Substitutions in a nanobody directed at a DUF5606 domain-containing protein

Target sequence: MSLEKILSISGKPGLYVLKVQTRTGFVAESLLDGKKITVSLKSNVSLLSEISIYTYESEKPLAEIMQNIAKRENNGQTISHKEDNATLLSYFREVLPEYDEERVYASDVKKIVSWYNTLQEKGLLVADAPAVAEEDTTPTTEEVVAEKAKAPAKKAKAKKE

Starting nanobody (VHH, 120 residues): QVQLQESGGGLVQPGGSLRLSCTASESKVPPKSMGWYRQISGKERELVARIWSFNDYTDYSDSVKGRFTITRDNTKNTVYLQMNSLKRGDTAVYYCNAIPAVISDTENIWGQGTQVTVSS

Co-folded model of the target and the binder:
């Protein structure tokens, strides 16, 4: 999952990429403005790869929901987080019909669509986009191309059979 | 709803040891952090130890460093607090705490508390 180094930090807007872990904290880079910050290990930090959304029967991983949105939007942007609450909730009902309407709020949906659009814009949602490990470590072998300071615009998602 | 099940409290002599355990149940969402707080009679609840799923970072209050060790069993949503070299000042109600890994960032789940008494 390409979300393994993507962080949400409580009290800070937007998403961050984990860059370096230090003895007393870690360095994270904002996806909003590219600025690096030092974050205490005591900070309330969430890895997007570990976040789930309540459904009536259980929970669904955010990463799976993001992939469903991407499929639905043909890997393009989705609705704006600035839409009104009724629009956001109606949209989310189409994305995850089983979501628990008593525990998932419009503010949660705002986060989901805002995060999706940020990650899509940065090219972090494609199946073989190891953006957080673009420089040295990745499970994909196509990272040699990305070392030239840009990923190919069309990564082949289809592995040949 | 997430529930915390605590065990391991009790009476112990100074210098003795206890191990507390706490299991998060009733949810398939693993907590993003779990830890222990304590309330000494007449004082505010204070952090004892916390472990985060992010890189297994651990945090300890100064009063317990070197004596207490927090560990986590990733497969059972369970956290343990090994308490060694117990002192009378460690007598308190110990509360398990969890922060669930859900999109909302407002939830904090507390256990019922378990009494630890270090005899005089």
């Amino acid at each position: 999952m390409s979300l393994e180094k993507i962080l949400s930090i409580s009290g800070k807007p937007g998403l961050y990429v984990l860059k370096v872990q230090t003895r007393t904290g870690f360095v994270a880079e904002s996806l909003l403005d590219g600025k690096k910050i030092t974050v205490s290990l005591k900070s309330n930090v969430s890895l997007l790869s570990e976040i789930s959304i309540y459904t009536y029967e259980s929970e669904k991983p955010l990463a799976e929901i993001m992939q469903n949105i991407a499929k639905r939007e043909n890997n393009g942007q989705t609705i704006s987080h600035k839409e009104d609450n009724a629009t956001l909730l109606s949209y989310f009902r189409e994305v995850l019909p089983e979501y628990d309407e008593e525990r998932v709020y419009a503010s949660d949906v705002k986060k989901i669509v805002s995060w999706y659009n940020t990650l899509q814009e940065k090219g972090l949602l494609v199946a073989d986009a190891p953006a957080v490990a673009e420089e040295d470590t990745t499970p994909t072998t196509e990272e040699v191309v990305a070392e030239k300071a840009k990923a190919p615009a069309k990564k082949a998602k289809a592995k040949k059979e | 709803q997430v529930q915390l099940q605590e065990s391991g409290g009790g009476l112990v002599q100074p210098g003795g040891s206890l191990r507390l355990s706490c299991t998060a149940s009733e949810s398939k969402v693993p907590p993003k952090s779990m830890g222990w707080y304590r309330q000494i009679s007449g004082k505010e609840r204070e952090l004892v130890a916390r472990i985060w799923s992010f890189n297994d970072y651990t945090d300890y209050s100064d009063s317990v460093k070197g004596r207490f060790t927090i560990t986590r069993d990733n497969t059972k949503n369970t956290v343990y607090l090994q308490m060694n070299s117990l002192k009378r000042g460690d007598t308190a109600v110990y509360y398990c705490n969890a922060i669930p890994a859900v999109i909302s960032d407002t939830e904090n789940i507390w256990g019922q508390g378990t009494q630890v008494t270090v005899s005089s």

Numbering is sequential along each chain and follows no antibody scheme. All structures and binding effects described here were computed, and none was measured experimentally.

In the starting model, binder Ala101 and Ile103 of CDR3 formed backbone hydrogen bonds with target Ser52, a strand residue. The Ile103 side chain lay among target Ile51, Ile53 and the helical residues Asp108, Lys111, Ile112 and Trp115. From CDR2, Phe54 rested on target Phe26 and Leu47, while Ser53 and Asn55 hydrogen-bonded to target Glu50 and Gln21, respectively. From CDR1, Val29 touched target Glu59, and Lys32 hydrogen-bonded to target Asn44 and Ser46.

Each round introduced substitutions into the reference, meaning the best binder design up to that point, and was judged against it.

Round 1. Lys32Leu in CDR1 with Trp52Phe in CDR2 gave a far poorer predicted binder. The variant could not be placed reliably on the target. Leucine cannot supply the hydrogen bonds Lys32 had made to target Asn44 and Ser46, a plausible cause, although the change at Trp52, which only grazed the target, was not tested separately. The starting design remained the reference.

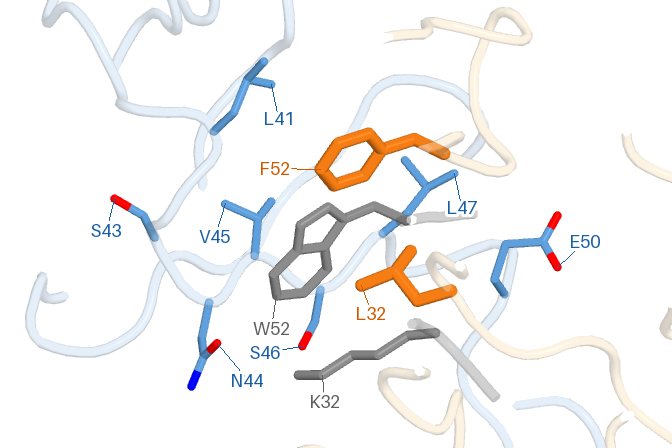
Lys32Leu and Trp52Phe near target Asn44, Ser46 and Leu47, with old side chains in gray, new ones in orange and target residues in blue. The close-ups each come from a single predicted structure, whose polar contacts are dashed; the text follows the consensus of the predictions, so the two can differ.

Round 2. Predicted affinity decreased with Phe54Met, Tyr57Ile and Ile103Phe, and the set was discarded. No dependable binding geometry emerged. The substitutions removed aromatic rings from target Phe26, Leu47 and Leu41 and introduced one where Ile103 had been closely surrounded, so either lost packing or crowding could have been responsible.

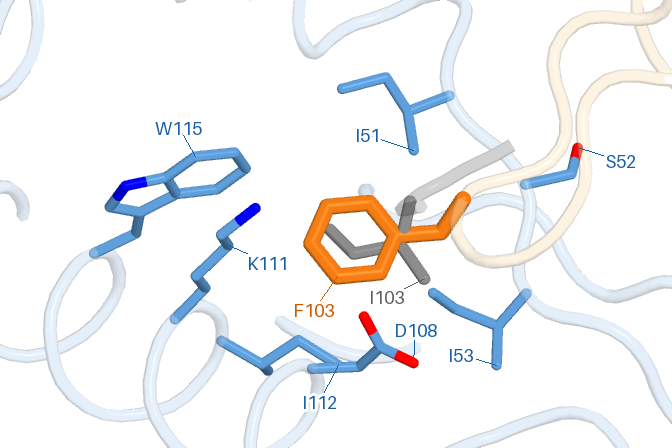
Ile103Phe with target Ile51, Ile53, Lys111, Ile112 and Trp115.

Round 3. Ser53Gly and Tyr57Phe, both in CDR2, weakened the modelled interaction and were not kept. Glycine gave up the hydrogen bond to target Glu50, and binder Asp59 lost its salt bridge to target Lys42. Phe57 stayed on target Leu41 and also reached Gln21, Thr22 and Arg23, which apparently did not offset the polar losses.

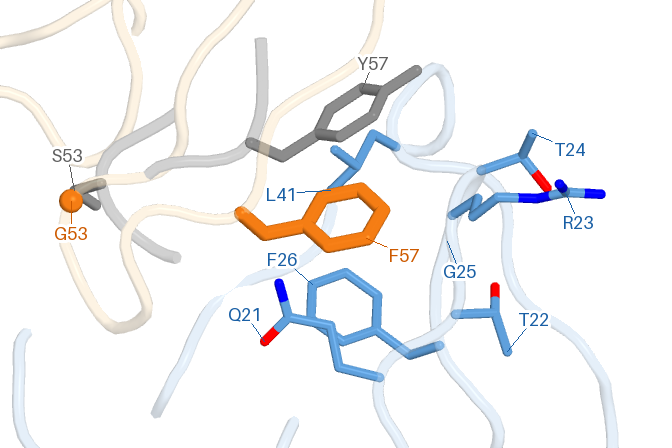
Tyr57Phe and Ser53Gly with target Gln21, Thr22, Arg23 and Leu41.

Round 4. With Ser27Asn in CDR1 and Ala101Ile in CDR3, predicted affinity fell sharply, leaving the reference in place. The model gave no trustworthy arrangement of the complex. Ser27 had scarcely reached target Glu59, whereas Ala101 paired with the backbone of target Ser52. Isoleucine branches next to the main chain and may have disturbed that pairing, though its effect was not isolated.

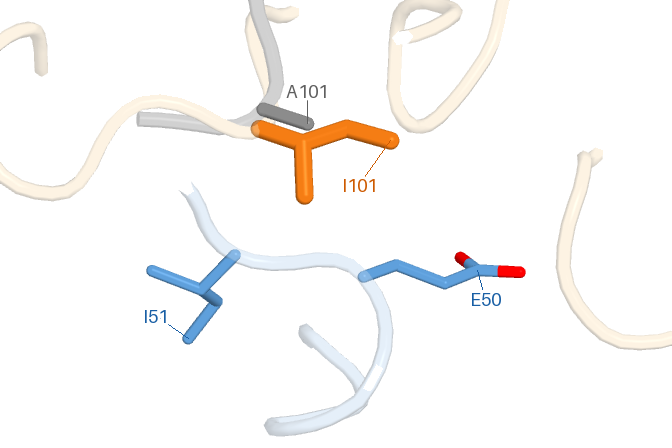
Ala101Ile beside target Glu50 and Ile51.

Round 5. Tyr57Ser alone left predicted affinity essentially unchanged and was not adopted. Serine largely withdrew from target Leu41, while small gains and losses appeared elsewhere, mostly in CDR1. The tyrosine ring therefore seemed to contribute little overall.

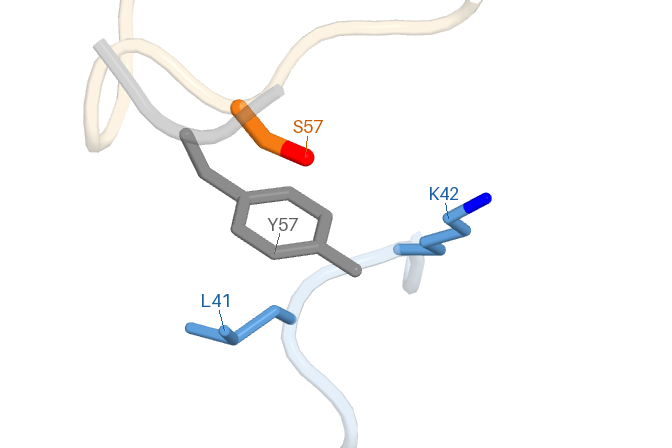
Tyr57Ser beside target Leu41 and Lys42.

Round 6. Lys28Ser in CDR1 together with Val102Phe in CDR3 produced a better predicted binder, which became the reference. Ser28 hydrogen-bonded to target Glu59, which the lysine had only brushed. Val102 had touched just target Tyr54, but the broader phenylalanine ring covered Ser52, Ile53, Tyr54 and Glu59. Binder Asp105 also gained a hydrogen bond to target Tyr54. Either substitution could have supplied the benefit.

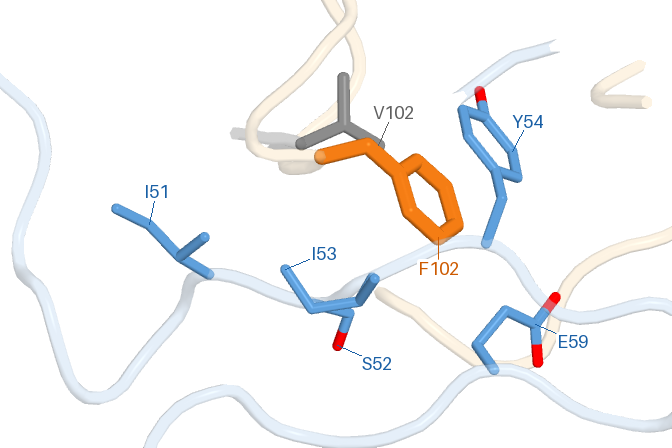
Val102Phe with target Ser52, Ile53, Tyr54 and Glu59.

Round 7. The modelled interaction was about as strong after Trp52Met, Ala101Leu and Ser104Asn, so the reference stood. Leu101 kept its backbone pairing and added contacts with target Ser46, Glu50 and Ile51. Asn104 preserved the serine's hydrogen bond to the backbone of target Arg103 and added one to Asp108. However, Met52 made no lasting contact, the binder shifted, and its Ser27 and Val29 lost target Glu59. Gains and losses may have cancelled.

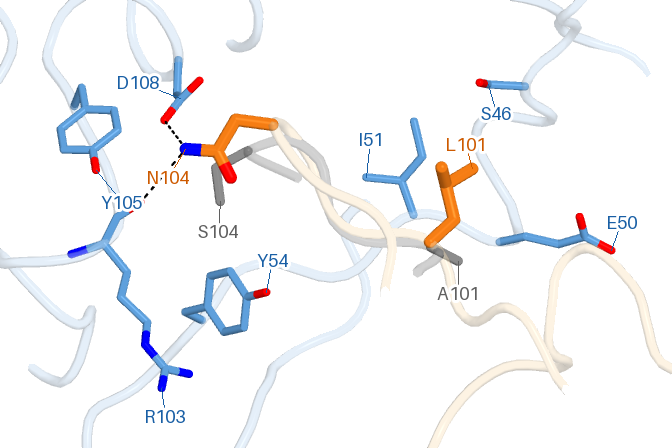
Ala101Leu and Ser104Asn with target Ser46, Glu50, Ile51, Arg103 and Asp108.

Round 8. Tyr57Phe by itself made no appreciable difference to predicted affinity and was set aside. The ring extended from target Leu41 to Gln21 and Phe26, while binder Phe54 lost touch with target Leu7 and Leu18. Although the reference had changed since round 3, this result pointed to Ser53Gly as the likelier cause of that earlier decrease.

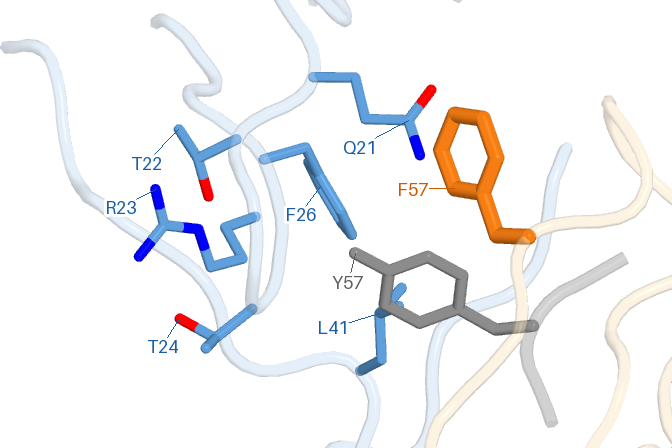
Tyr57Phe with target Gln21, Phe26 and Leu41.

Round 9. Ser104Leu in CDR3 made the modelled interaction much weaker and was rejected. No reliable placement was obtained. Serine, like asparagine in round 7, had hydrogen-bonded to the backbone of target Arg103. A leucine side chain cannot do so, suggesting that this position beside target Asp108 called for a polar residue.

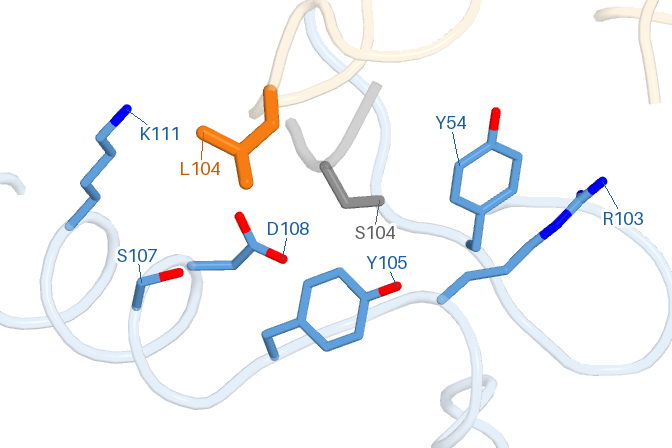
Ser104Leu with target Tyr54, Arg103, Asp108 and Lys111.

Round 10. Val29His combined with Tyr57Ser yielded a poorer predicted binder, and neither was retained. Val29 had lain against target Ser52 and Glu59, whereas histidine touched Glu50 instead. Ser57 still contacted target Leu41. Because Tyr57Ser had been neutral in round 5, the bulkier ring at position 29 was the more probable cause.

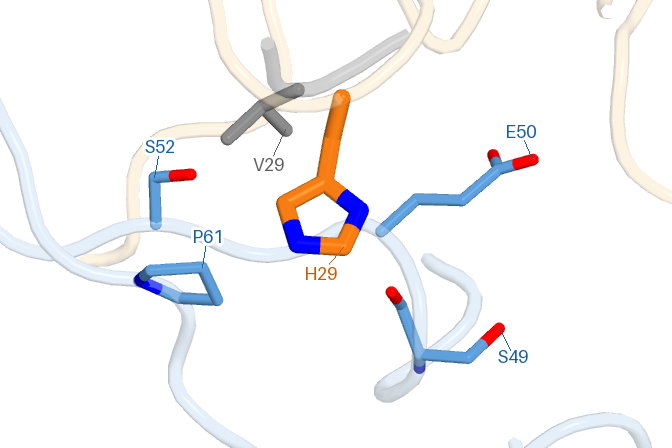
Val29His near target Glu50, Ser52 and Pro61, with the old binder superposed on the new pose.

Round 11. Predicted affinity decreased on making Ile103Val alone, so isoleucine stayed. Valine maintained the backbone pairing with target Ser52 and picked up contacts with Trp115 and the binder backbone's hydrogen bond to target Lys111, but no longer reached target Ile51 or Ile112. One carbon shorter, it probably underfilled this largely hydrophobic pocket.

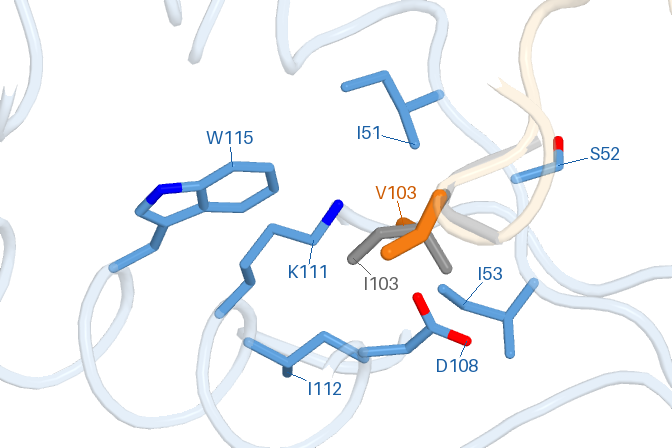
Ile103Val among target Ile51, Ile53, Ile112 and Trp115.

Round 12. Ala101Leu with Asp105Gly, both in CDR3, gave a much poorer predicted binder and was dropped. The variant had no well-defined position on the target. Since Leu101 had been accommodated in round 7, suspicion fell on glycine, which removed the side chain that hydrogen-bonded to and lay against target Tyr54 and may also have loosened the loop.

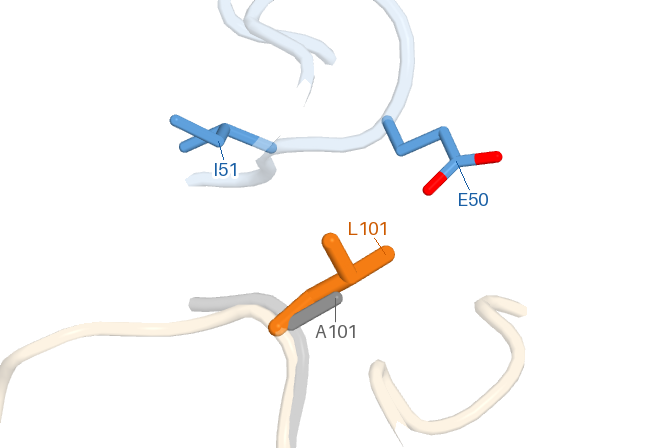
Ala101Leu near target Glu50 and Ile51, with the variant superposed on the earlier design's pose.

Round 13. Asn55Leu in CDR2 increased predicted affinity and was carried into a new reference. A hydrogen bond to target Gln21 gave way to packing against the same residue, and neighbouring binder Phe54 gained contact with target Val45. Exposed hydrogen bonds compete with water, so extending the nonpolar surface beside Phe54 may have been worth more.

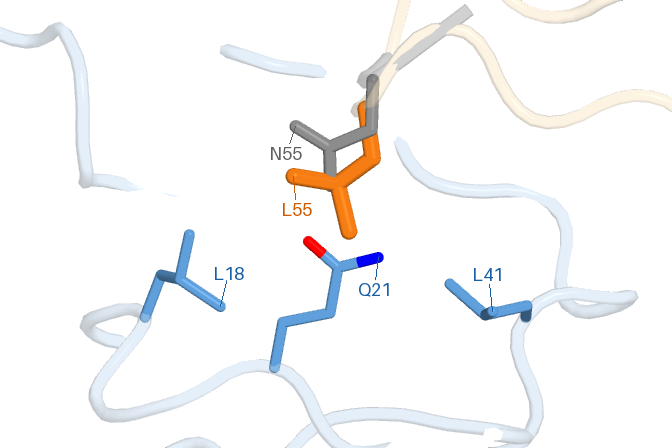
Asn55Leu with target Leu18, Gln21 and Leu41.

Round 14. The modelled interaction became weaker with Ser53Glu and Leu55Tyr, and the reference was unchanged. Glu53 lay against target Glu50 without the serine's hydrogen bond, bringing two negative charges together. Tyr55 left target Gln21 for Leu18, and binder Tyr57 lost target Lys42. Charge repulsion and the displaced packing were both plausible causes.

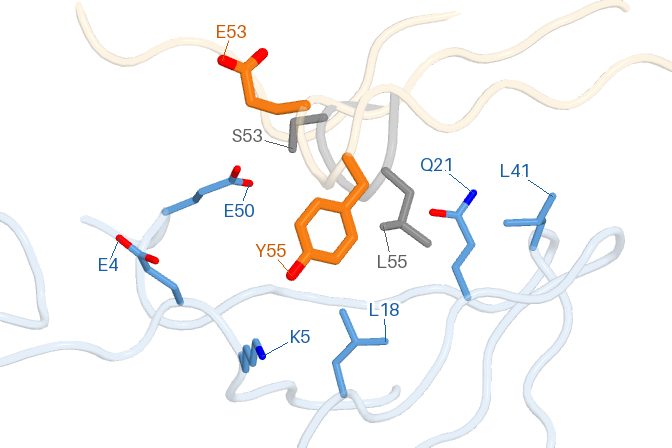
Leu55Tyr and Ser53Glu with target Leu18, Gln21 and Glu50.

Round 15. Phe54Tyr and Leu55Gln caused a large decrease in predicted affinity and were abandoned. Phe54 had nestled among target Leu7, Leu18, Phe26, Val45 and Leu47, of which tyrosine retained only Leu47. Gln55 hardly reached target Gln21. Both substitutions brought polar groups to a hydrophobic patch, which probably explained the loss, but their shares could not be separated.

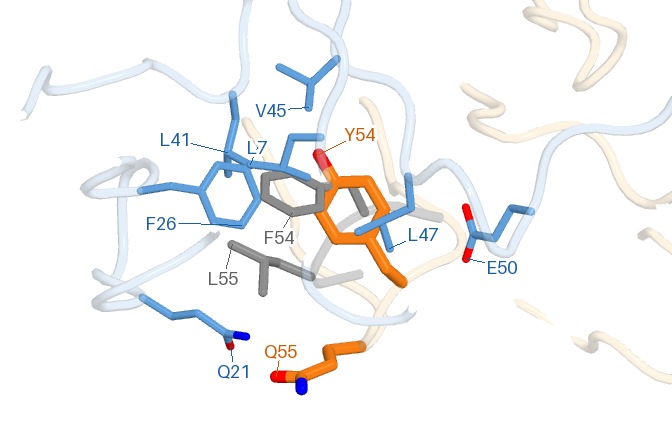
Phe54Tyr and Leu55Gln with target Leu7, Gln21, Phe26, Val45 and Leu47.

Round 16. Ser28Pro with Ala101Leu strengthened the modelled interaction, and this variant took over as the reference. Proline exchanged a hydrogen bond to target Glu59 for packing on Glu59 and Pro61, and may have stiffened CDR1. Binder Val29 moved from target Ser52 and Glu59 onto Glu50 and Pro61. Leu101 again added target Ser46, Glu50 and Ile51 to its backbone pairing. Given rounds 7 and 12, its value appeared to depend on the accompanying substitutions.

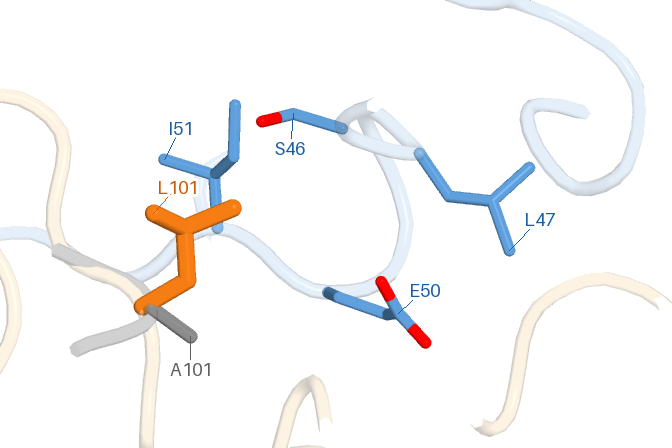
Ala101Leu with target Ser46, Leu47, Glu50 and Ile51.

Round 17. Val29Thr, Ser53Asn and Pro100Lys, one in each CDR, together gave a better predicted binder, and all were kept. Threonine, similar in shape to valine, preserved the packing on target Glu50 and Pro61 and added hydrogen bonds to Ser52 and the Glu50 backbone. Asn53 maintained the hydrogen bond to target Glu50 and also lay against it. Lys100 formed a salt bridge with target Glu59, where proline had made no stable contact. Each suited this acidic surface, though none was tested alone.

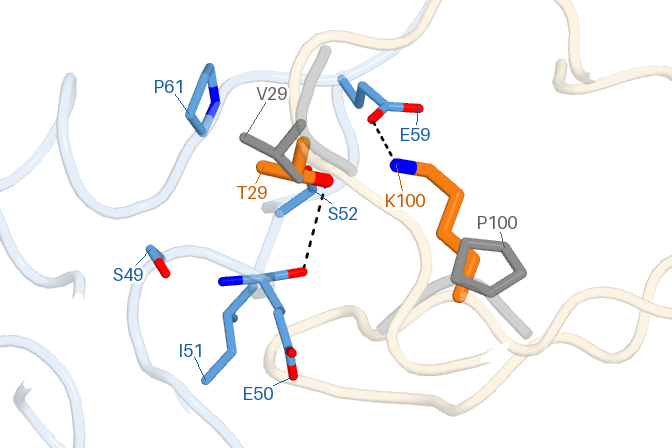
Val29Thr and Pro100Lys with target Glu50, Ser52, Glu59 and Pro61.

The round 17 design was the best overall, a far better predicted binder than the start, with a confidently modelled interface. It carried Lys28Pro, Val29Thr, Ser53Asn, Asn55Leu, Pro100Lys, Ala101Leu and Val102Phe.

Final sequence: QVQLQESGGGLVQPGGSLRLSCTASESPTPPKSMGWYRQISGKERELVARIWNFLDYTDYSDSVKGRFTITRDNTKNTVYLQMNSLKRGDTAVYYCNAIKLFISDTENIWGQGTQVTVSS

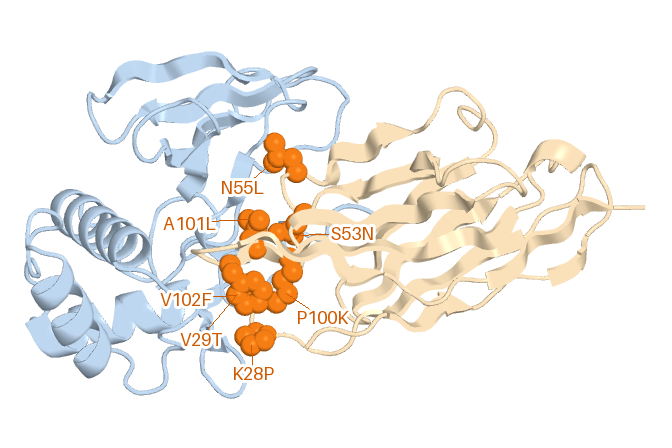
The whole final complex, with the target in pale blue, the binder in pale orange and side chains differing from the start as orange spheres.

Overall, the predictions favored a CDR3 paired through its backbone with target Ser52 and supported by two hydrophobic anchors. One was binder Ile103, in the pocket lined by target Ile51, Ile53, Ile112 and Trp115. The other was binder Phe54, on target Leu7, Leu18, Phe26, Val45 and Leu47, with Leu55 alongside. Binder Leu101, Phe102 and Pro28 extended the packing in improved combinations, while position 57 tolerated both serine and phenylalanine.

Around these anchors, the favored side chains were polar partners: binder Thr29 and Asn53 for target Glu50, Lys100 for target Glu59, Lys32 for target Asn44 and Ser46, Ser104 for the target Arg103 backbone, and Asp105 for target Tyr54. The clearest changes to avoid were valine at binder position 103 and leucine at 104. Evidence from combined substitutions also argued against histidine at 29, leucine at 32, glycine or an acid at 53, added polarity at 54 and 55, isoleucine at 101, phenylalanine at 103 and glycine at 105.